User: What surface does this minibinder cover on its target, a winged helix DNA-binding domain-containing protein from Actinomycetes?

Target: MTAEQHPVTGLDEVVHQRVRLGILTIAHEARRAEFGYLRTQLDLTAGNLSKHLSVLEAAGLIELEKGYAGKRGRTWITLTPAGDVALAEEVGRLKALIARIETNPEAR

Starting binder: DELVLFEKDPDLDGNPMLFFKARGLSDDEIEERVEAYVKSQGITKFTMEWFFDGDDELIQVKYAQ

Co-folded model of the target and the binder:
Amino acid sequence: MTAEQHPVTGLDEVVHQRVRLGILTIAHEARRAEFGYLRTQLDLTAGNLSKHLSVLEAAGLIELEKGYAGKRGRTWITLTPAGDVALAEEVGRLKALIARIETNPEAR
Amino acid sequence: DELVLFEKDPDLDGNPMLFFKARGLSDDEIEERVEAYVKSQGITKFTMEWFFDGDDELIQVKYAQ
Repeated sequence: MTAEQHPVTGLDEVVHQRVRLGILTIAHEARRAEFGYLRTQLDLTAGNLSKHLSVLEAAGLIELEKGYAGKRGRTWITLTPAGDVALAEEVGRLKALIARIETNPEAR
Repeated sequence: DELVLFEKDPDLDGNPMLFFKARGLSDDEIEERVEAYVKSQGITKFTMEWFFDGDDELIQVKYAQ
């Protein structure tokens, strides 16, 4: 027995939020994203960024690492294995949504 | 050697938060001054998290009402 659900019902509210999705994709592409880089790329205040990072960290999707590049402190964000999976699954759900729109030529 | 409270804003769940910016202070000095300020405001249970953003250290304090 098969029950079909509209793809939007499966979207991950933690991952799908505009800012958090942006954080995950940038950190995925960069493998290791610096706090300041995320802030500028997403055009956020430091407080706004830190709030979203806290949500992602509490969900187990990212890790924060503090260290140094030369004499300057750096805060780095990386995806956990769970974060990699969550992003990949969300991308899959987005692809399903897009396919539904593109393959509905008769709907009006 | 400066510590500045630059933002008060709740988190995404509505918990109150304070944001400090520090430059030229050791981690121990920052922690001591942030704790002193927070306690002077009547806050006794809080968590502190910080981030590096360029030459600044950003300190995030979260507490319950």

Advisor: The site spans helices, strands and adjoining loops, although the starting binder has no reliable placement there. Every structure and binding effect described here is inferred by computation, not observed.

User: What does p.Glu57Pro do in the binder's fourth strand?

Advisor: Without a settled starting pose, Glu57 has no assignable contacts. Predicted binding is far stronger, and this design becomes the parent, the basis for further substitutions. Pro57 makes no consistent target contact, so it may act by restricting the binder's backbone.

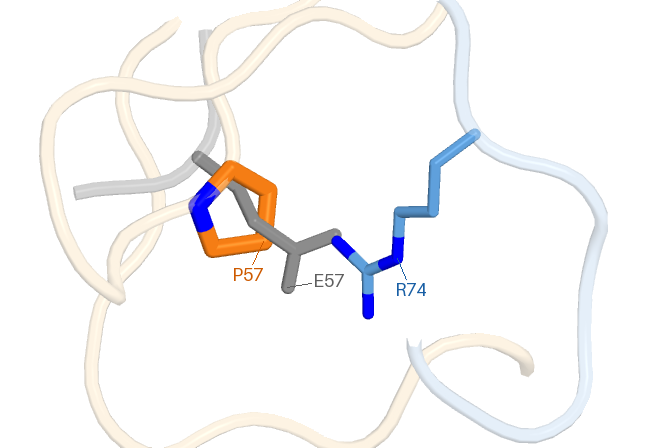
The p.Glu57Pro substitution, old side chain gray and new orange, with target Arg74 in blue. Each close-up shows one of several predicted models, with close polar atoms joined by dashes; the text goes by what most predictions agree on, which may be fewer bonds.

User: And p.Gln60Lys, on the same strand?

Advisor: Gln60 hydrogen-bonds to target Ser50. The predicted effect is strongly negative, leaving no dependable pose. Lysine adds charge and cannot accept a hydrogen bond, so it may suit that hydroxyl less well.

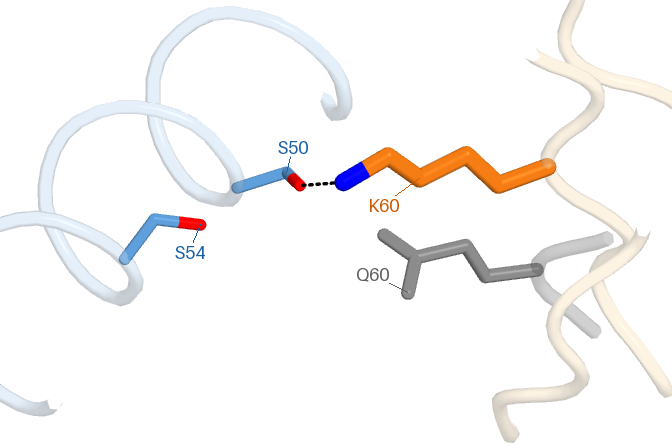
The p.Gln60Lys substitution with target Ser50 and Ser54.

User: What about p.Phe6Asn in the first strand?

Advisor: Phe6 rests against target Ala46. The modelled interaction gets much weaker, and the binder's placement becomes uncertain. A small polar amide probably cannot replace the ring's nonpolar contact.

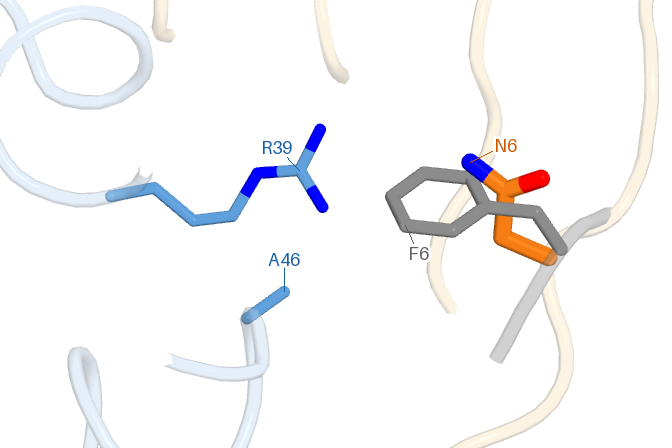
The p.Phe6Asn substitution with target Arg39 and Ala46.

User: How does p.Met48Ile fare in the third strand?

Advisor: Met48 has no regular partner on the target. The substitution is predicted to weaken binding. Ile48 has none either, but binder Asp9 loses target Gly47 and its salt bridge to Lys51, and binder Phe19 leaves target Ser50. Binder Leu12 gains target Gly47. The branched side chain may alter how the sheet sits.

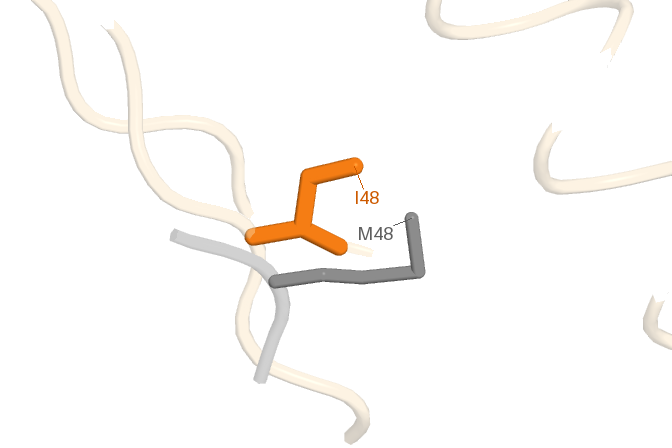
A close-up of p.Met48Ile.

User: What happens with p.Asp27Tyr in the binder's helix?

Advisor: Asp27 lies against target Arg72. Predicted binding is far weaker, with no settled pose. A short acidic side chain plausibly fits beside this arginine better than a bulky ring.

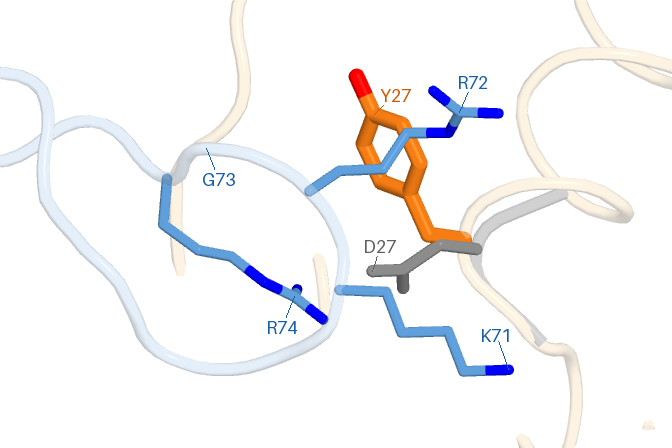
The p.Asp27Tyr substitution with target Lys71, Arg72, Gly73 and Arg74.

User: And p.Lys62His in the fourth strand?

Advisor: Lys62 only grazes target Ser50 and Ser54. Histidine is expected to hurt badly, and the binder cannot be placed reliably. Such light contacts do not explain so large an effect.

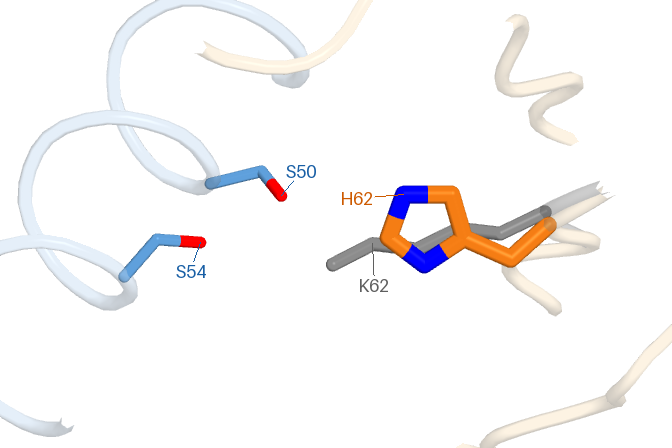
The p.Lys62His substitution with target Ser50 and Ser54.

User: What does p.Pro57Leu do?

Advisor: The parent's Pro57 has no lasting target contact. The modelled interaction gets far weaker. Leu57 also finds no partner, but the binder shifts: its Glu7, Asp9 and Met17 lose contacts with target Ala46, Gly47 and Ser50, respectively. Binder Trp50 and Phe52 reach target Lys66 and Gly73, while binder Glu49 nears the similarly charged target Glu57. Since both leucine and glutamate trail proline, its backbone constraint seems to matter.

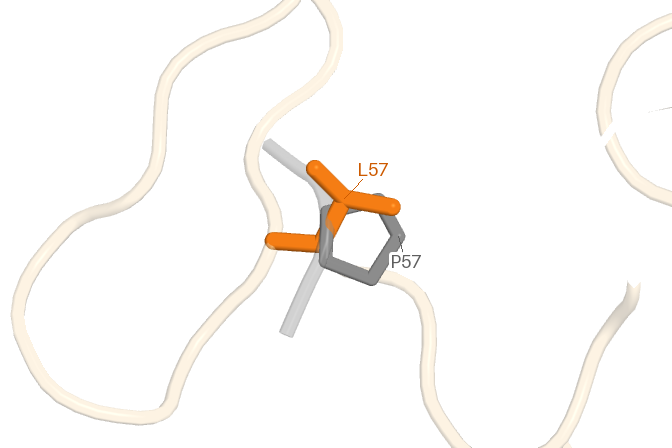
A close-up of p.Pro57Leu.

User: How about p.Asp11Tyr in the first strand?

Advisor: Asp11 just brushes target Lys51. The predicted effect is sharply negative, and no clear pose emerges. Losing a negative charge near the lysine may contribute, though the contact is thin evidence.

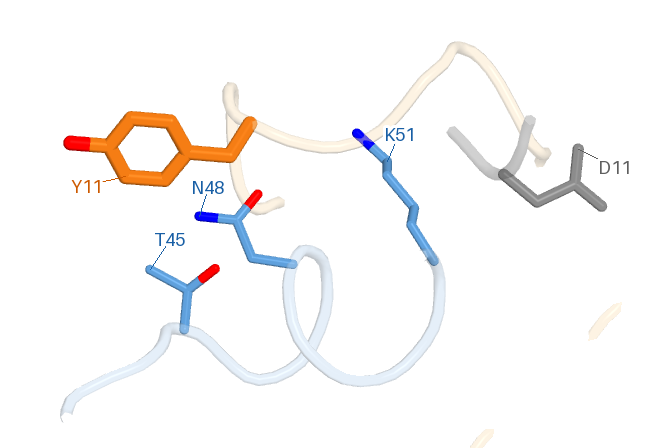
The p.Asp11Tyr substitution with target Thr45, Asn48 and Lys51.

User: And p.Glu7Asn, on that strand too?

Advisor: Glu7 sits against target Thr45 and Ala46 and hydrogen-bonds to the backbone of Ala46 and Gly47. Asparagine is predicted to weaken binding greatly, leaving the pose unresolved. Glutamate probably caps the exposed backbone amides at the start of this target helix, a job less suited to a shorter, neutral residue.

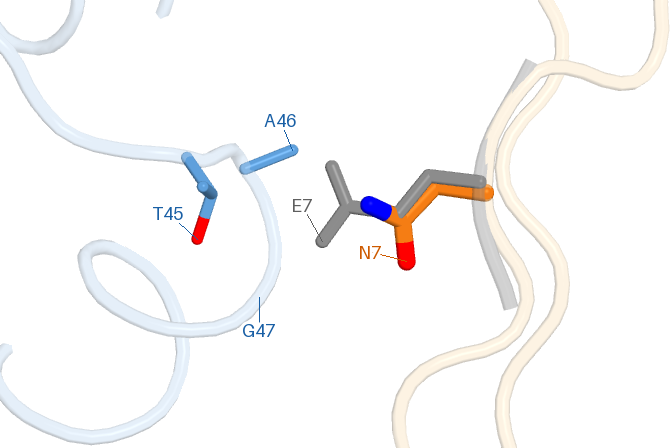
The p.Glu7Asn substitution with target Thr45, Ala46 and Gly47.

User: What comes of p.Asp27Glu?

Advisor: Asp27 contacts target Arg72 in the parent. Predicted binding is much weaker, with no trustworthy placement. Keeping the charge is apparently not enough: glutamate and tyrosine are both larger than aspartate, suggesting that size or local geometry matters.

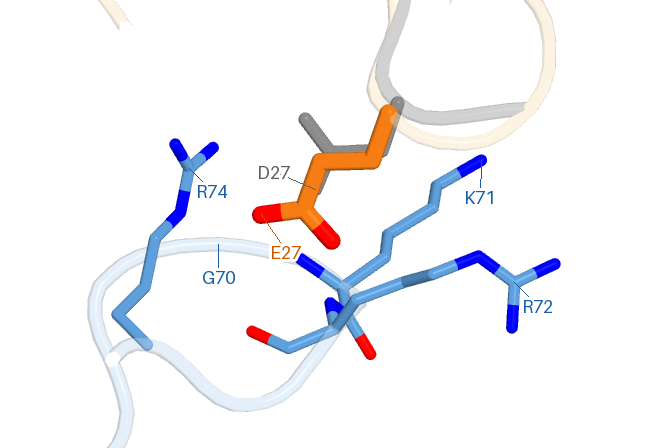
The p.Asp27Glu substitution with target Gly70, Lys71, Arg72 and Arg74.

User: What about p.Leu12Tyr, in a binder loop?

Advisor: Leu12 leans on target Lys51. This substitution is expected to hurt considerably, and the pose becomes doubtful. Leucine may fit along the lysine's hydrocarbon stem where a broad ring cannot.

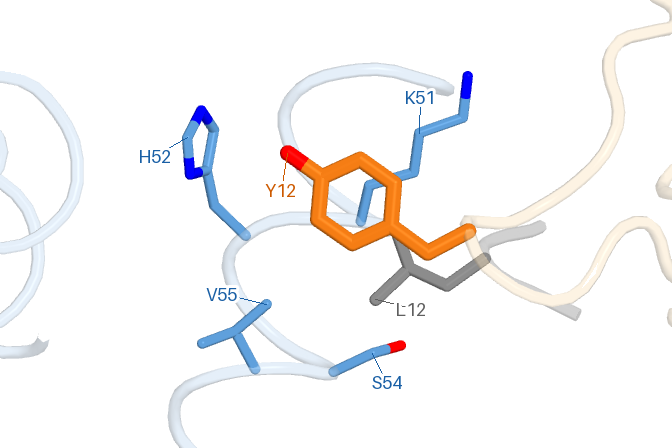
The p.Leu12Tyr substitution with target Lys51, His52, Ser54 and Val55.

User: And p.Pro10Tyr in the first strand?

Advisor: Pro10 makes only glancing contact with target Lys51. The predicted effect is positive, and this design becomes the parent, retaining Pro57. Tyr10 touches the lysine just as lightly, so the contacts leave the gain unexplained. Removing proline might let the strand relax.

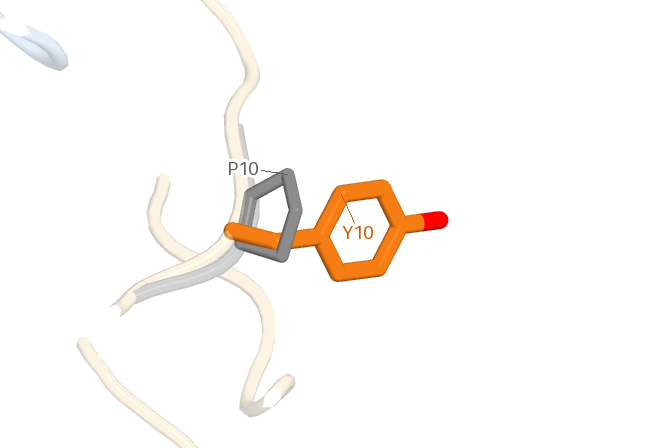
A close-up of p.Pro10Tyr.

User: How does p.Leu18Ile fare in the second strand?

Advisor: Leu18 does not consistently touch the target. The modelled interaction gets much weaker. Ile18 stays clear too, but binder Phe6, Glu7 and Met17 lose contacts with target Ala46, Thr45 and Ser50, respectively, while binder Asp53 gains a salt bridge to target Arg39. Altered packing within the binder may displace these interface residues.

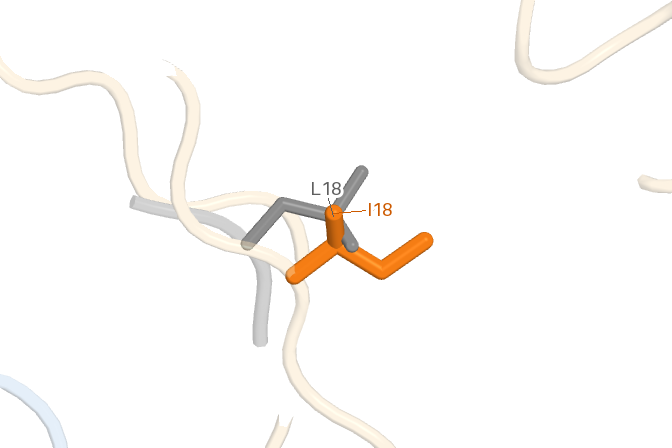
A close-up of p.Leu18Ile.

User: And next door, p.Met17His?

Advisor: Met17 nestles against target Ser50. Histidine is predicted to weaken binding substantially. It keeps no stable target contact, and the separation of binder Lys21 from the likewise positive target Arg39 does not compensate. Flexible methionine probably reaches a surface that the ring misses.

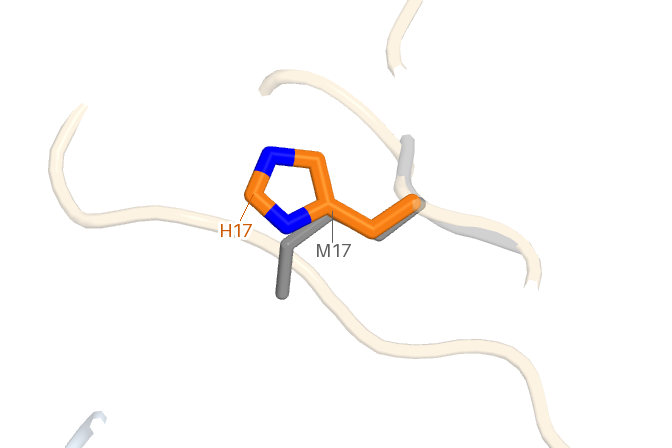
A close-up of p.Met17His.

User: What does p.Trp50Glu do in the third strand?

Advisor: Trp50 lies against target Arg72 and pairs its backbone with target Thr75. Predicted binding is far weaker. Yet Glu50 keeps that pairing, adds another with target Gly73, touches Arg72 and Arg74, and forms a salt bridge with Arg72. Elsewhere, binder Asp53 gains target Arg39, but binder Phe19 and Gly54 lose target Ser50 and Glu34. New charge pairs seemingly cannot replace an aromatic face against arginine.

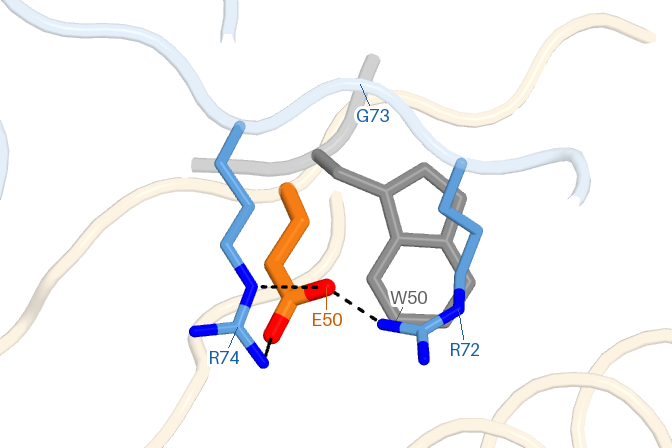
The p.Trp50Glu substitution with target Arg72, Gly73 and Arg74.

User: What about p.Phe52Arg, on the same strand?

Advisor: Phe52 contacts target Glu34, Arg74 and Trp76, with a backbone hydrogen bond to Gly36. Arginine is predicted to strengthen binding, and it joins Tyr10 and Pro57 in the new parent. It preserves those contacts and adds a salt bridge to target Glu34 and a backbone bond to Phe35. Binder Asp28 and Asp53 also gain salt bridges to target Arg72 and Arg39. Arginine's long stem likely stands in for the ring while its tip pairs with the acid.

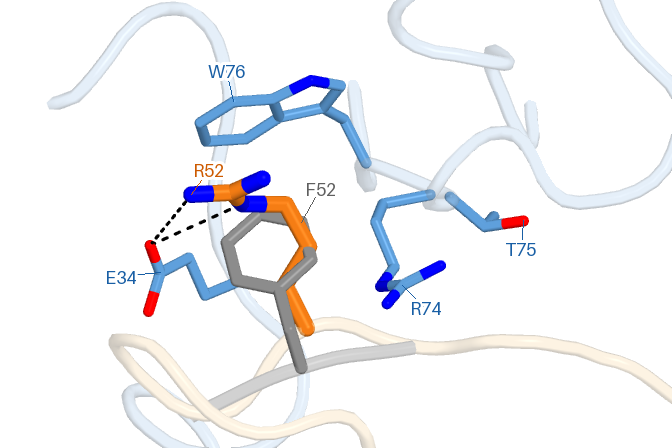
The p.Phe52Arg substitution with target Glu34, Arg74, Thr75 and Trp76.

User: And its neighbour, p.Phe51Ser?

Advisor: Phe51 fits against target Phe35, Thr75 and Ile77. The predicted effect is heavily negative. Ser51 only hydrogen-bonds to the backbone of target Phe35, probably leaving this largely nonpolar patch uncovered. Binder Asp27 and Trp50 lose interactions with target Arg74, binder Glu49 loses packing against target Thr75, and binder Arg52 comes close to that arginine's positive charge.

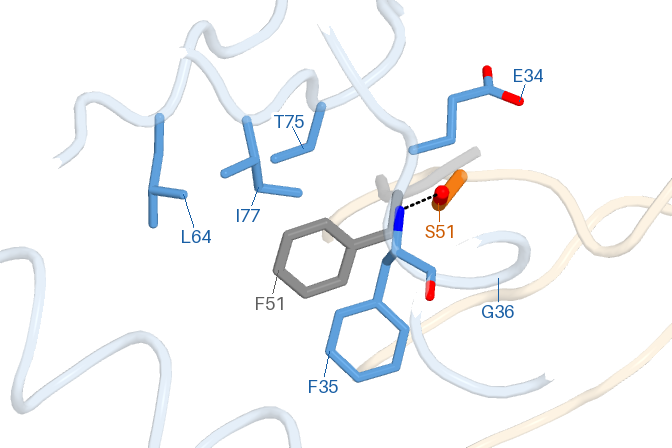
The p.Phe51Ser substitution with target residues including Phe35, Leu64, Thr75 and Ile77.

User: What happens with p.Glu7Met?

Advisor: Glu7 still touches target Thr45 and Ala46 and bonds to the backbone of Ala46 and Gly47. Methionine is expected to hurt greatly, with no definite pose. It has the length but, like asparagine, lacks the carboxylate, which supports a helix-capping role for glutamate.

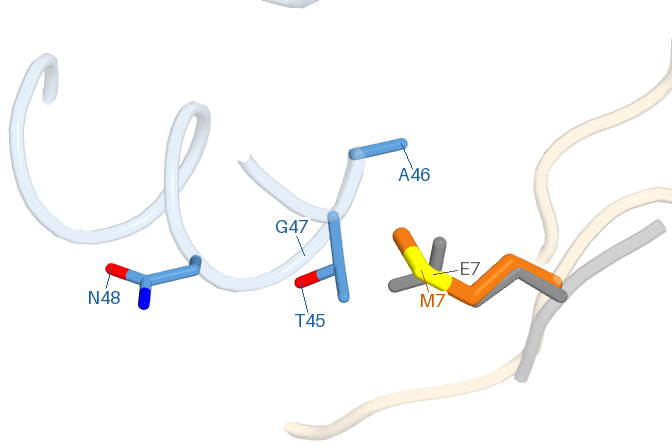
The p.Glu7Met substitution with target Thr45, Ala46, Gly47 and Asn48.

User: How does p.Trp50Tyr fare?

Advisor: Trp50 now contacts target Arg72 and Arg74 and pairs with the backbone of Thr75. Predicted binding is essentially unchanged, so the parent keeps tryptophan. Tyr50 retains those contacts, suggesting that either aromatic ring serves. Binder Phe6 gains contact with target Arg39 as binder Lys21 and Asp53 leave it, and binder Arg52 adds a backbone bond to target Thr75.

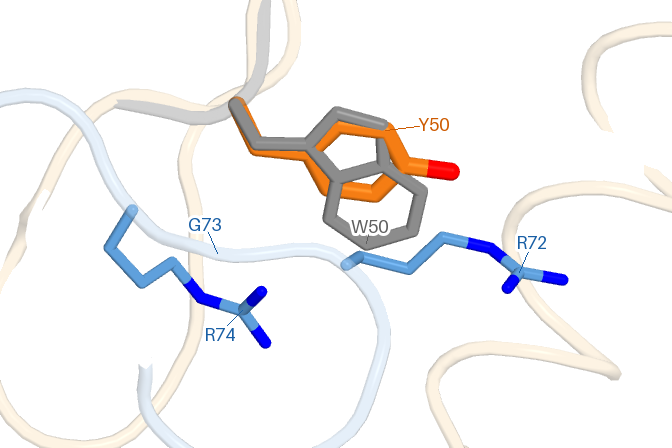
The p.Trp50Tyr substitution with target Arg72, Gly73 and Arg74.

User: Which design is best overall?

Advisor: The one carrying p.Pro10Tyr, p.Phe52Arg and p.Glu57Pro. Its predicted binding is far stronger than the starting binder's, with a confidently modelled interface in which Pro57 now touches target Arg74.

Final binder: DELVLFEKDYDLDGNPMLFFKARGLSDDEIEERVEAYVKSQGITKFTMEWFRDGDDPLIQVKYAQ

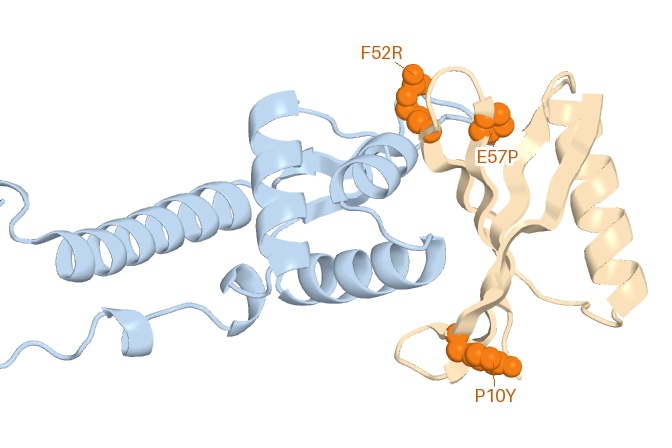
The final complex, target pale blue and binder pale orange, with side chains that differ from the start as orange spheres.

User: What does this target want from a binder?

Advisor: The predictions favor a third strand that hydrogen-bonds to the target's backbone at Phe35, Gly36 and Thr75. It carries tryptophan or tyrosine at position 50 against target Arg72 and Arg74, phenylalanine at 51 on the nonpolar patch, and arginine at 52 beside target Glu34. Binder Asp27, Asp28 and Glu31 supply negative charge for the target's arginine-bearing loop.

Along the target helix from Ala46 to Lys51, the favored binder offers Glu7 as a likely cap, Asp9 for a salt bridge, Gln60 for a hydrogen bond, and nonpolar Phe6, Leu12, Met17 and Phe19. Its Pro57 and Tyr10 are preferred despite little direct contact.

The predictions argue against trading the aromatics at binder positions 6, 50 and 51 for smaller polar residues, removing Glu7's carboxylate, or enlarging Leu12 or Asp27. They also discourage treating binder Asp11, Leu18, Met48 and Lys62 as free to change simply because they make little or no contact with the target.